Mutating a nanobody against a mycobacterial STAS domain

The surface this nanobody covers is a patch of helix and loop, where hydrophobic side chains lie beside acidic ones. It belongs to a STAS domain-containing protein from an unclassified Mycobacterium. Nothing here is measured: all structures and effects on binding are computer predictions.

Target: MSILTAAGYVDGDTPSAISRLVADELAREPAQLVLELSHTTSVDTAFVEALAHASALAGEADTSFCLVVSPASPVVQALAAADLIERFEIFTTVNEAKLQR

Starting binder: QVQLQESGGGLVQAGGSLRLSCAASGSDISPYVVGWYRQAPGKQRELVAHSDESGNTYYADSVKGRFTISRDNAKNTVYLQMNSLKPEDTAVYYCNAIIGPPYSRMKEYWGQGTQVTVSS

Structure prediction before any mutation:
Amino acid sequence: MSILTAAGYVDGDTPSAISRLVADELAREPAQLVLELSHTTSVDTAFVEALAHASALAGEADTSFCLVVSPASPVVQALAAADLIERFEIFTTVNEAKLQR
Amino acid sequence: QVQLQESGGGLVQAGGSLRLSCAASGSDISPYVVGWYRQAPGKQRELVAHSDESGNTYYADSVKGRFTISRDNAKNTVYLQMNSLKPEDTAVYYCNAIIGPPYSRMKEYWGQGTQVTVSS
Repeated sequence: MSILTAAGYVDGDTPSAISRLVADELAREPAQLVLELSHTTSVDTAFVEALAHASALAGEADTSFCLVVSPASPVVQALAAADLIERFEIFTTVNEAKLQR
Repeated sequence: QVQLQESGGGLVQAGGSLRLSCAASGSDISPYVVGWYRQAPGKQRELVAHSDESGNTYYADSVKGRFTISRDNAKNTVYLQMNSLKPEDTAVYYCNAIIGPPYSRMKEYWGQGTQVTVSS
């Protein structure tokens, strides 16, 4: 399991960094990639697009990909607005992600 | 497995008010994060307001001070009071309910939407 963490305000620069980190980590061929977003406080459209792209890359790599974030999070709100919640496996703790195979 | 049904939409003059209701059935909404989203033609759906299970609220900047979300868990109902309506508030308004651990895996449910039209 590989865990990538993003915190605070996530905008145009941060989404580009997240996409690069996801691609680099997928190249290591992990069994599971977890994106820990529980401390992300604000997101924009570019970040939502980066998550969708990361999911597609993980699918191409045949790698389990999930998000760790609460239902009240700005991340979940942005995914709901974009009708993208069902595109992701979403847990509220890393331990839940480990237990959900 | 909650079903959501919106009501209260309609045509209103600018400066007017409407109150939307979202009746929930099939499950108690207490553990849900509930909210209102809206979508104008040709635009992306956007969050208007939400209320978490502890009663904390959030509003989009475009509606702060004019709209109020509330929930009545005893009636299993969510409300959106919309005051000082503007033509740019014209949209289909959707009720949404989201639940996750510890209650269940992350799931969301949508109502069918109610049209709000604000004439200038």

Numbering runs sequentially along each chain, without an antibody scheme. Initially, the binder's framework meets target Gln77, Ala80 and Ala81, its CDR1 and CDR2 loops meet Ala72, and its CDR3 loop reaches from Ile85 to Gln100. Each round mutates the best design so far and is compared with it.

What does E108F, in CDR3, do?

Result: Predicted affinity increases, and the mutation is kept. Binder Glu108 packs against target Ile85 but brings its negative charge near Asp83. Phe108 drops that charge and contacts target Val76, Ile85 and Ile90. Relief of repulsion, hydrophobic packing or both could explain the gain.

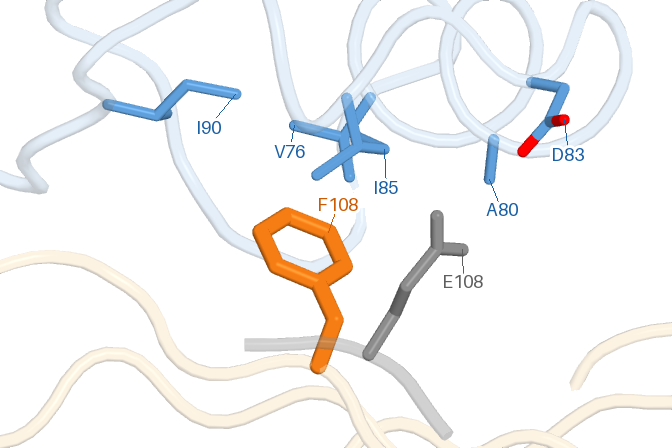
E108F beside target Val76, Asp83, Ile85 and Ile90, with the old side chain gray, the new one orange and target residues blue. Here and below, any dashes link polar atoms that lie close in one sampled model; a bond that most other predictions lack is treated as absent in the text.

How does the CDR3 pair Y103G+M106V fare?

Result: It underperforms badly in silico. Binder position 103 keeps its backbone hydrogen bond to target Glu96 but loses Leu99. Val106, shorter than methionine, holds target Ile90 and adds Phe91 while giving up Pro71 and Val76. Lost packing may matter in this setting.

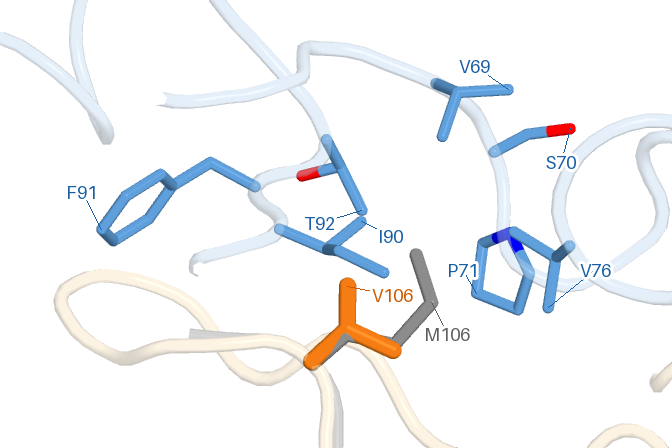
M106V near target Pro71, Val76, Ile90 and Phe91.

What about D52W+R105Y, in CDR2 and CDR3?

Result: Predicted affinity decreases sharply. Beforehand, binder Asp52 grazes target Ala72 and Arg105 lies against Phe91. With both aromatic replacements the binder cannot be placed reliably, so neither can be singled out.

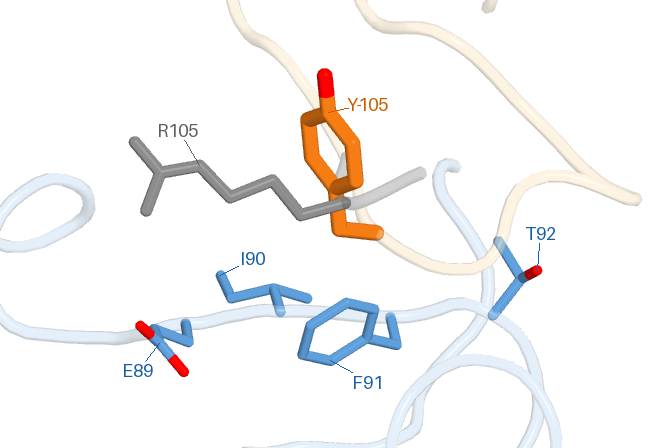
R105Y near target Glu89 and Phe91, with the variant laid onto the earlier design's pose.

What happens with S104G+F108A, both in CDR3?

Result: The pair outperforms in silico and is carried forward. Binder Gly104 loses serine's faint contacts, and Ala108 only brushes target Ile85. Meanwhile, binder Ile98 picks up Ile85, and Pro101 meets target Phe91 and Glu96. The loop may settle differently, and the ring at 108 appears dispensable here.

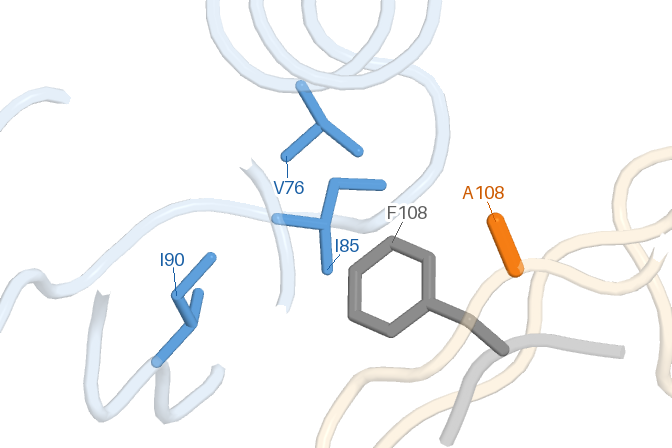
F108A beside target Val76, Ile85 and Ile90.

Does the isomer swap I98L in CDR3 matter?

Result: It is expected to reduce affinity greatly. Binder Ile98 rests on target Pro71, Val76 and Ile85, whereas leucine only skims the latter two. Both are hydrophobic, so the position of the branch probably determines the fit in this loop.

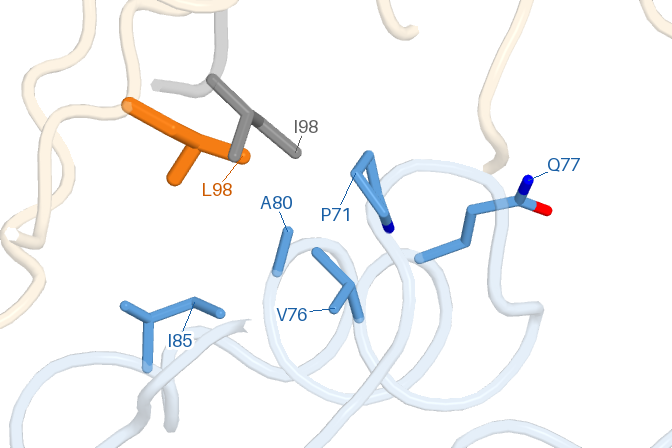
I98L among target Pro71, Val76 and Ile85.

Where does G104S+M106I+A108E take CDR3?

Result: Predicted affinity decreases steeply. Binder Met106 had covered target Pro71, Val76, Ile85 and Ile90, with Gly104 free and Ala108 just reaching Ile85. The variant has no dependable pose. Returning an acid near target Asp83 may contribute, but is not tested separately.

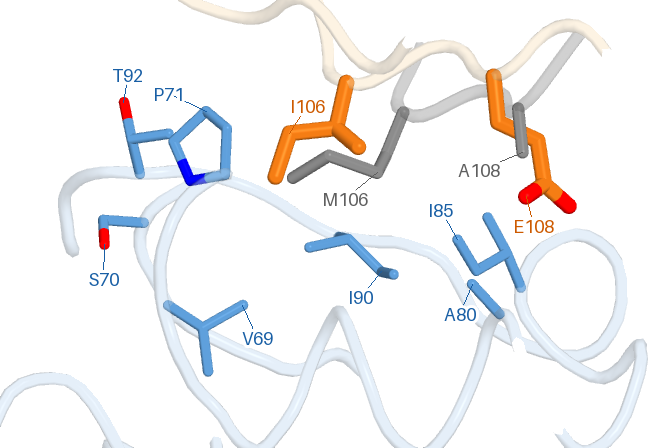
M106I and A108E near target Pro71, Ile85 and Ile90.

How does H50F+P101L+K107E, across CDR2 and CDR3, compare?

Result: Predicted affinity holds steady, and the design is not adopted. Binder Phe50 covers target Ala72 and Gln77 as histidine does. Leu101 loses proline's contacts, and Glu107 forfeits lysine's salt bridge to target Glu86. A new backbone hydrogen bond between binder Gly104 and target Ile90 may compensate.

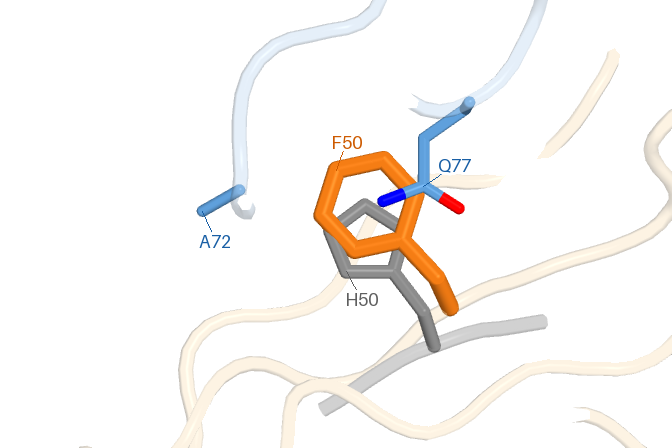
H50F beside target Ala72 and Gln77.

What comes of I98F+P101I in CDR3?

Result: The variant underperforms by a wide margin in silico. No trustworthy pose replaces the one with binder Ile98 on target Pro71, Val76 and Ile85, and Pro101 on Phe91 and Glu96. Phenylalanine may fit poorly at 98, though the other mutation could share responsibility.

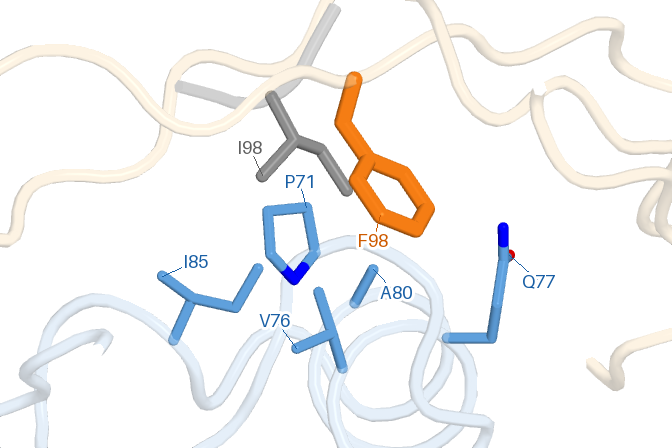
I98F near target Pro71, Val76 and Ile85.

What is the effect of P102R in CDR3?

Result: Predicted affinity is essentially unchanged, so proline stays. Neither residue makes lasting contact with the target, which may explain the tolerance, although nearby contacts shift.

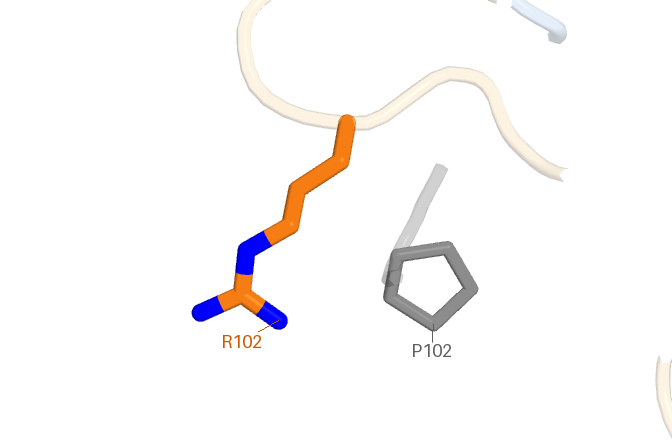
P102R, with the old binder laid onto the new pose and no target residue close enough to draw.

And P101Y, next door?

Result: It performs about equally in silico and is set aside. Binder Tyr101 keeps proline's contact with target Glu96 and trades Phe91 for Thr92. Binder Arg105 loses its salt bridge to target Glu89 but gains a hydrogen bond to the Phe88 backbone, so these changes may balance.

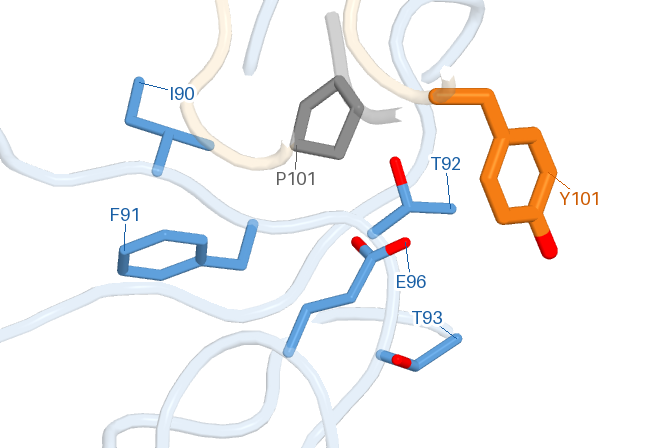
P101Y near target Phe91, Thr92 and Glu96.

What does I98L+G100S do to CDR3?

Result: No real change in affinity is expected, and the pair is not kept. Binder Leu98 again makes only light contact, while Ser100 extends glycine's faint touch on target Pro71 to Ile90, Phe91 and Thr92. Since I98L alone fares much worse, serine seems to offset it, perhaps helped by a regained backbone hydrogen bond between binder Met106 and target Ile90.

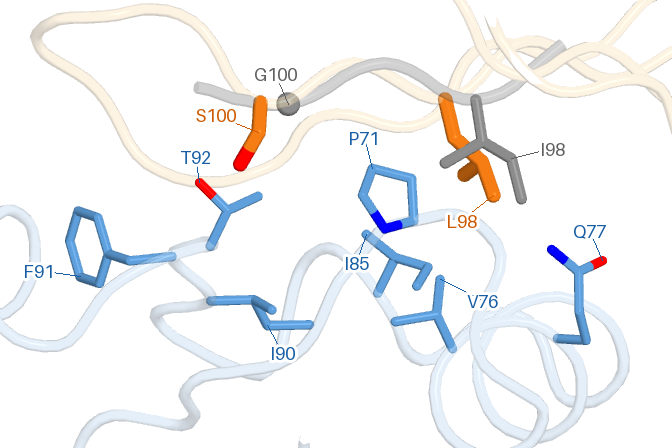
I98L and G100S near target Pro71, Val76, Ile85 and Ile90.

How does R105K, in CDR3, perform?

Result: The designs are about level in silico, and arginine remains. Binder Lys105 preserves the salt bridge to target Glu89 and lies along Glu89 and Phe91. Either long, positive side chain seems to suit this spot.

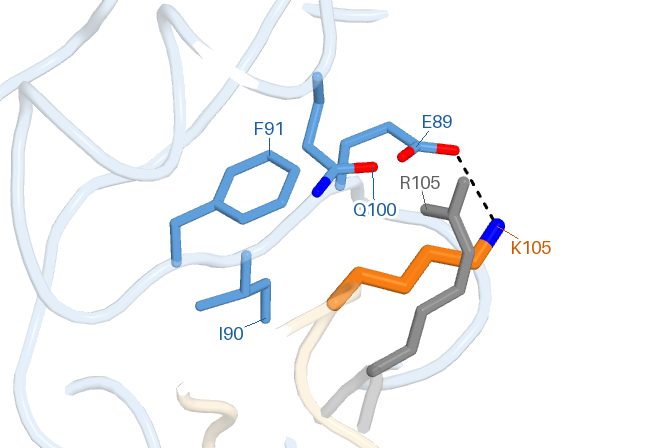
R105K beside target Glu89 and Phe91.

What follows from I98R+R105N+M106F in CDR3?

Result: A large decrease in affinity is predicted. The binder's Ile98 and Met106, both on target Pro71, Val76 and Ile85, become charged and aromatic respectively, while position 105 loses the charge that pairs with Glu89. No reliable pose emerges to separate these effects.

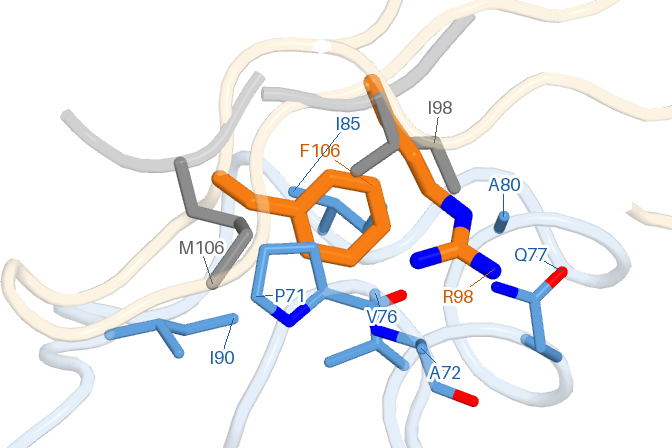
M106F and I98R near target Pro71, Val76, Ile85 and Ile90, with the variant laid onto the earlier pose.

What if the same loop carries I98D+M106S?

Result: This is expected to reduce affinity severely, and the binder's placement becomes uncertain. Aspartate and serine are short and polar, so they are probably poor substitutes for the hydrophobic residues covering target Pro71, Val76, Ile85 and Ile90.

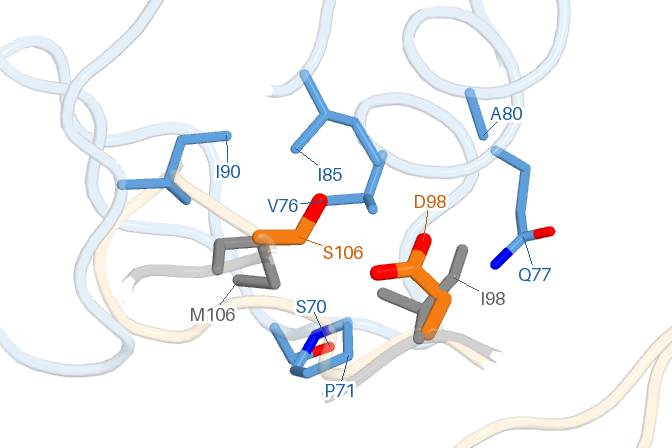
M106S and I98D near target Val76, Ile85 and Ile90, with the variant laid onto the earlier pose.

How does Y58N+Y103G+M106V, in CDR2 and CDR3, turn out?

Result: It is expected to enhance affinity and becomes the best design so far. Binder position 58 has no stable target contact before or after. Gly103 gains a backbone hydrogen bond to target Glu96. Val106 covers less than methionine but packs on target Ile90 and bonds to its backbone, while binder Arg105 settles against Glu89 and Phe91.

Y103G+M106V fared badly earlier, when the binder had Tyr58, Ser104 and Phe108. Its effect apparently depends on the surrounding sequence, and the contacts do not reveal which difference matters.

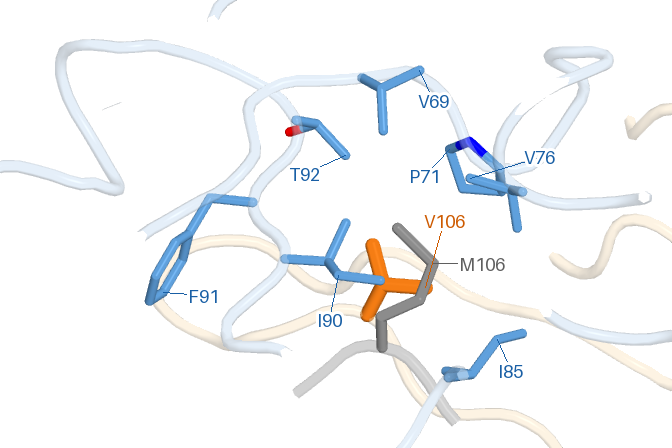
M106V near target Pro71, Val76, Ile85 and Ile90.

What does I99T+G100A+A108E in CDR3 bring?

Result: Predicted affinity decreases. Binder positions 99 and 100 keep their light contacts around target Pro71. Glu108 touches target Ile85 as alanine does, but approaches the like charges of Asp83 and Glu86. The binder's hydrogen bond to Glu96 and salt bridge to Glu89 also disappear. Repulsion is a plausible contributor.

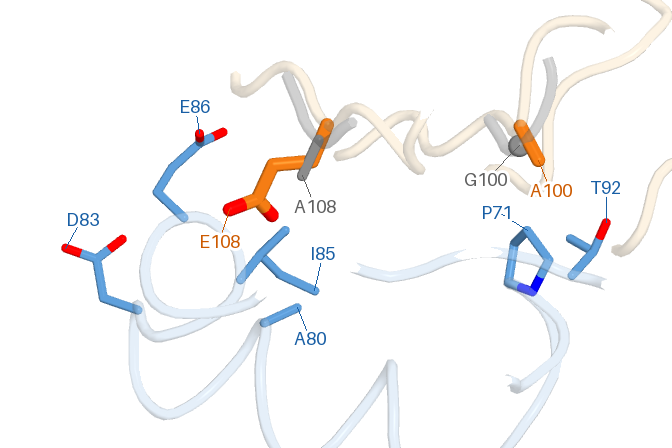
A108E and G100A near target Pro71, Asp83, Ile85 and Glu86.

How about D52E+I98F+R105Y, spanning CDR2 and CDR3?

Result: The variant underperforms heavily in silico, with no credible pose. Binder Asp52 had only grazed target Ala72, but Ile98 had covered Pro71 and Val76, and Arg105 had engaged Phe88, Glu89 and Phe91. The two aromatic replacements are the likelier causes, though neither is isolated.

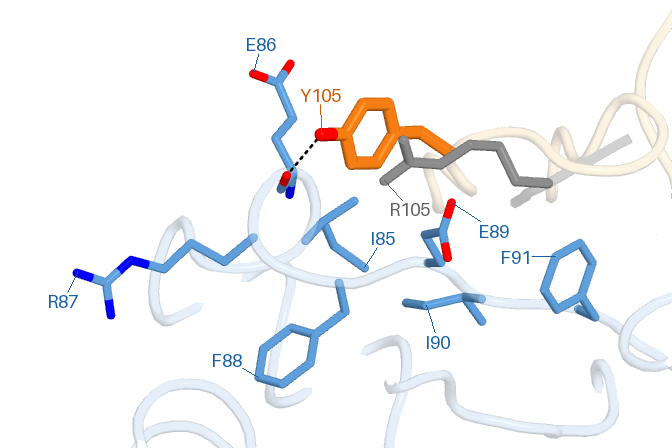
R105Y near target Phe88, Glu89 and Phe91.

What does I99T+G100A do by itself?

Result: It is expected to reduce affinity. Binder Thr99 brushes target Pro71 as isoleucine does, Ala100 presses closer to Pro71 than glycine, and binder His50 loses target Ala72. These small shifts offer no clear explanation, but A108E cannot take all the blame for the earlier triple mutant.

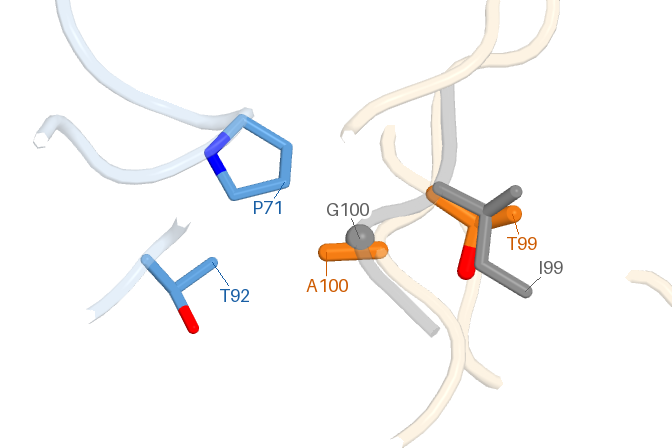
G100A and I99T near target Pro71 and Thr92.

What is the outcome of H50L+A108I, in CDR2 and CDR3?

Result: Predicted affinity stays about the same, and the pair is left out. Binder Leu50 keeps target Gln77 but loses Ala72, while Ile108 adds Ala80 to alanine's contact with Ile85. The loss and gain may cancel.

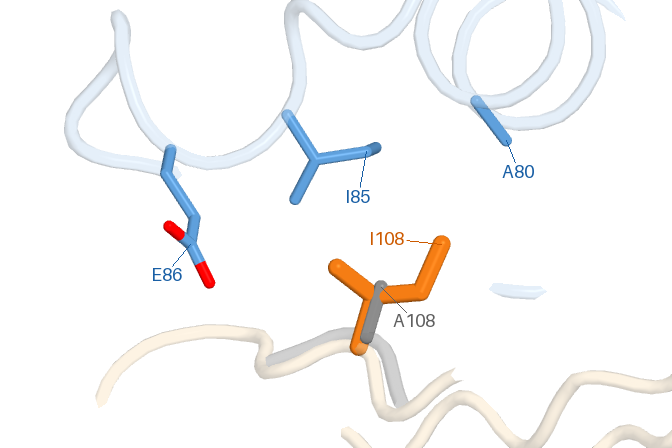
A108I beside target Ala80, Ile85 and Glu86.

The best design overall carries Y58N+Y103G+S104G+M106V+E108A. It far outperforms the start in silico, with moderate confidence in its predicted interface.

Final binder: QVQLQESGGGLVQAGGSLRLSCAASGSDISPYVVGWYRQAPGKQRELVAHSDESGNTNYADSVKGRFTISRDNAKNTVYLQMNSLKPEDTAVYYCNAIIGPPGGRVKAYWGQGTQVTVSS

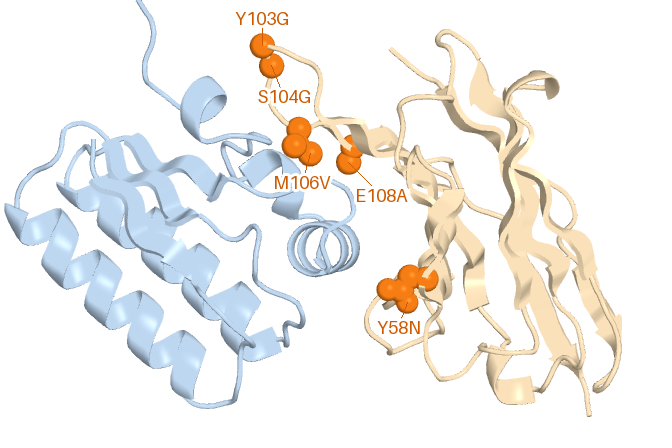
The whole final complex, with the target pale blue, the binder pale orange and side chains that differ from the start as orange spheres.

The predictions favor hydrophobic cover for target Pro71, Val76, Ile85 and Ile90. Isoleucine at binder 98 serves best, with leucine tolerated only alongside Ser100. Position 106 takes methionine or, in the right setting, valine. Around them, binder Val33 and His50 meet target Ala72, Leu47 meets Gln77, and Tyr37 and Trp110 cover Ala80, though of these only position 50 is varied.

Along the target's loop, the predictions favor arginine or lysine at binder 105 beside Glu89 and Phe91. The best design also makes backbone hydrogen bonds from Val106 to target Ile90 and from Gly103 to Glu96. Position 108 does well uncharged, even as alanine, while 101 and 102 allow some variety.

The predictions argue against an acid at binder 108, near target Asp83 and Glu86, and against I99T+G100A. They also disfavor aromatic or charged residues at 98 and uncharged ones at 105, although that evidence comes entirely from combined mutations.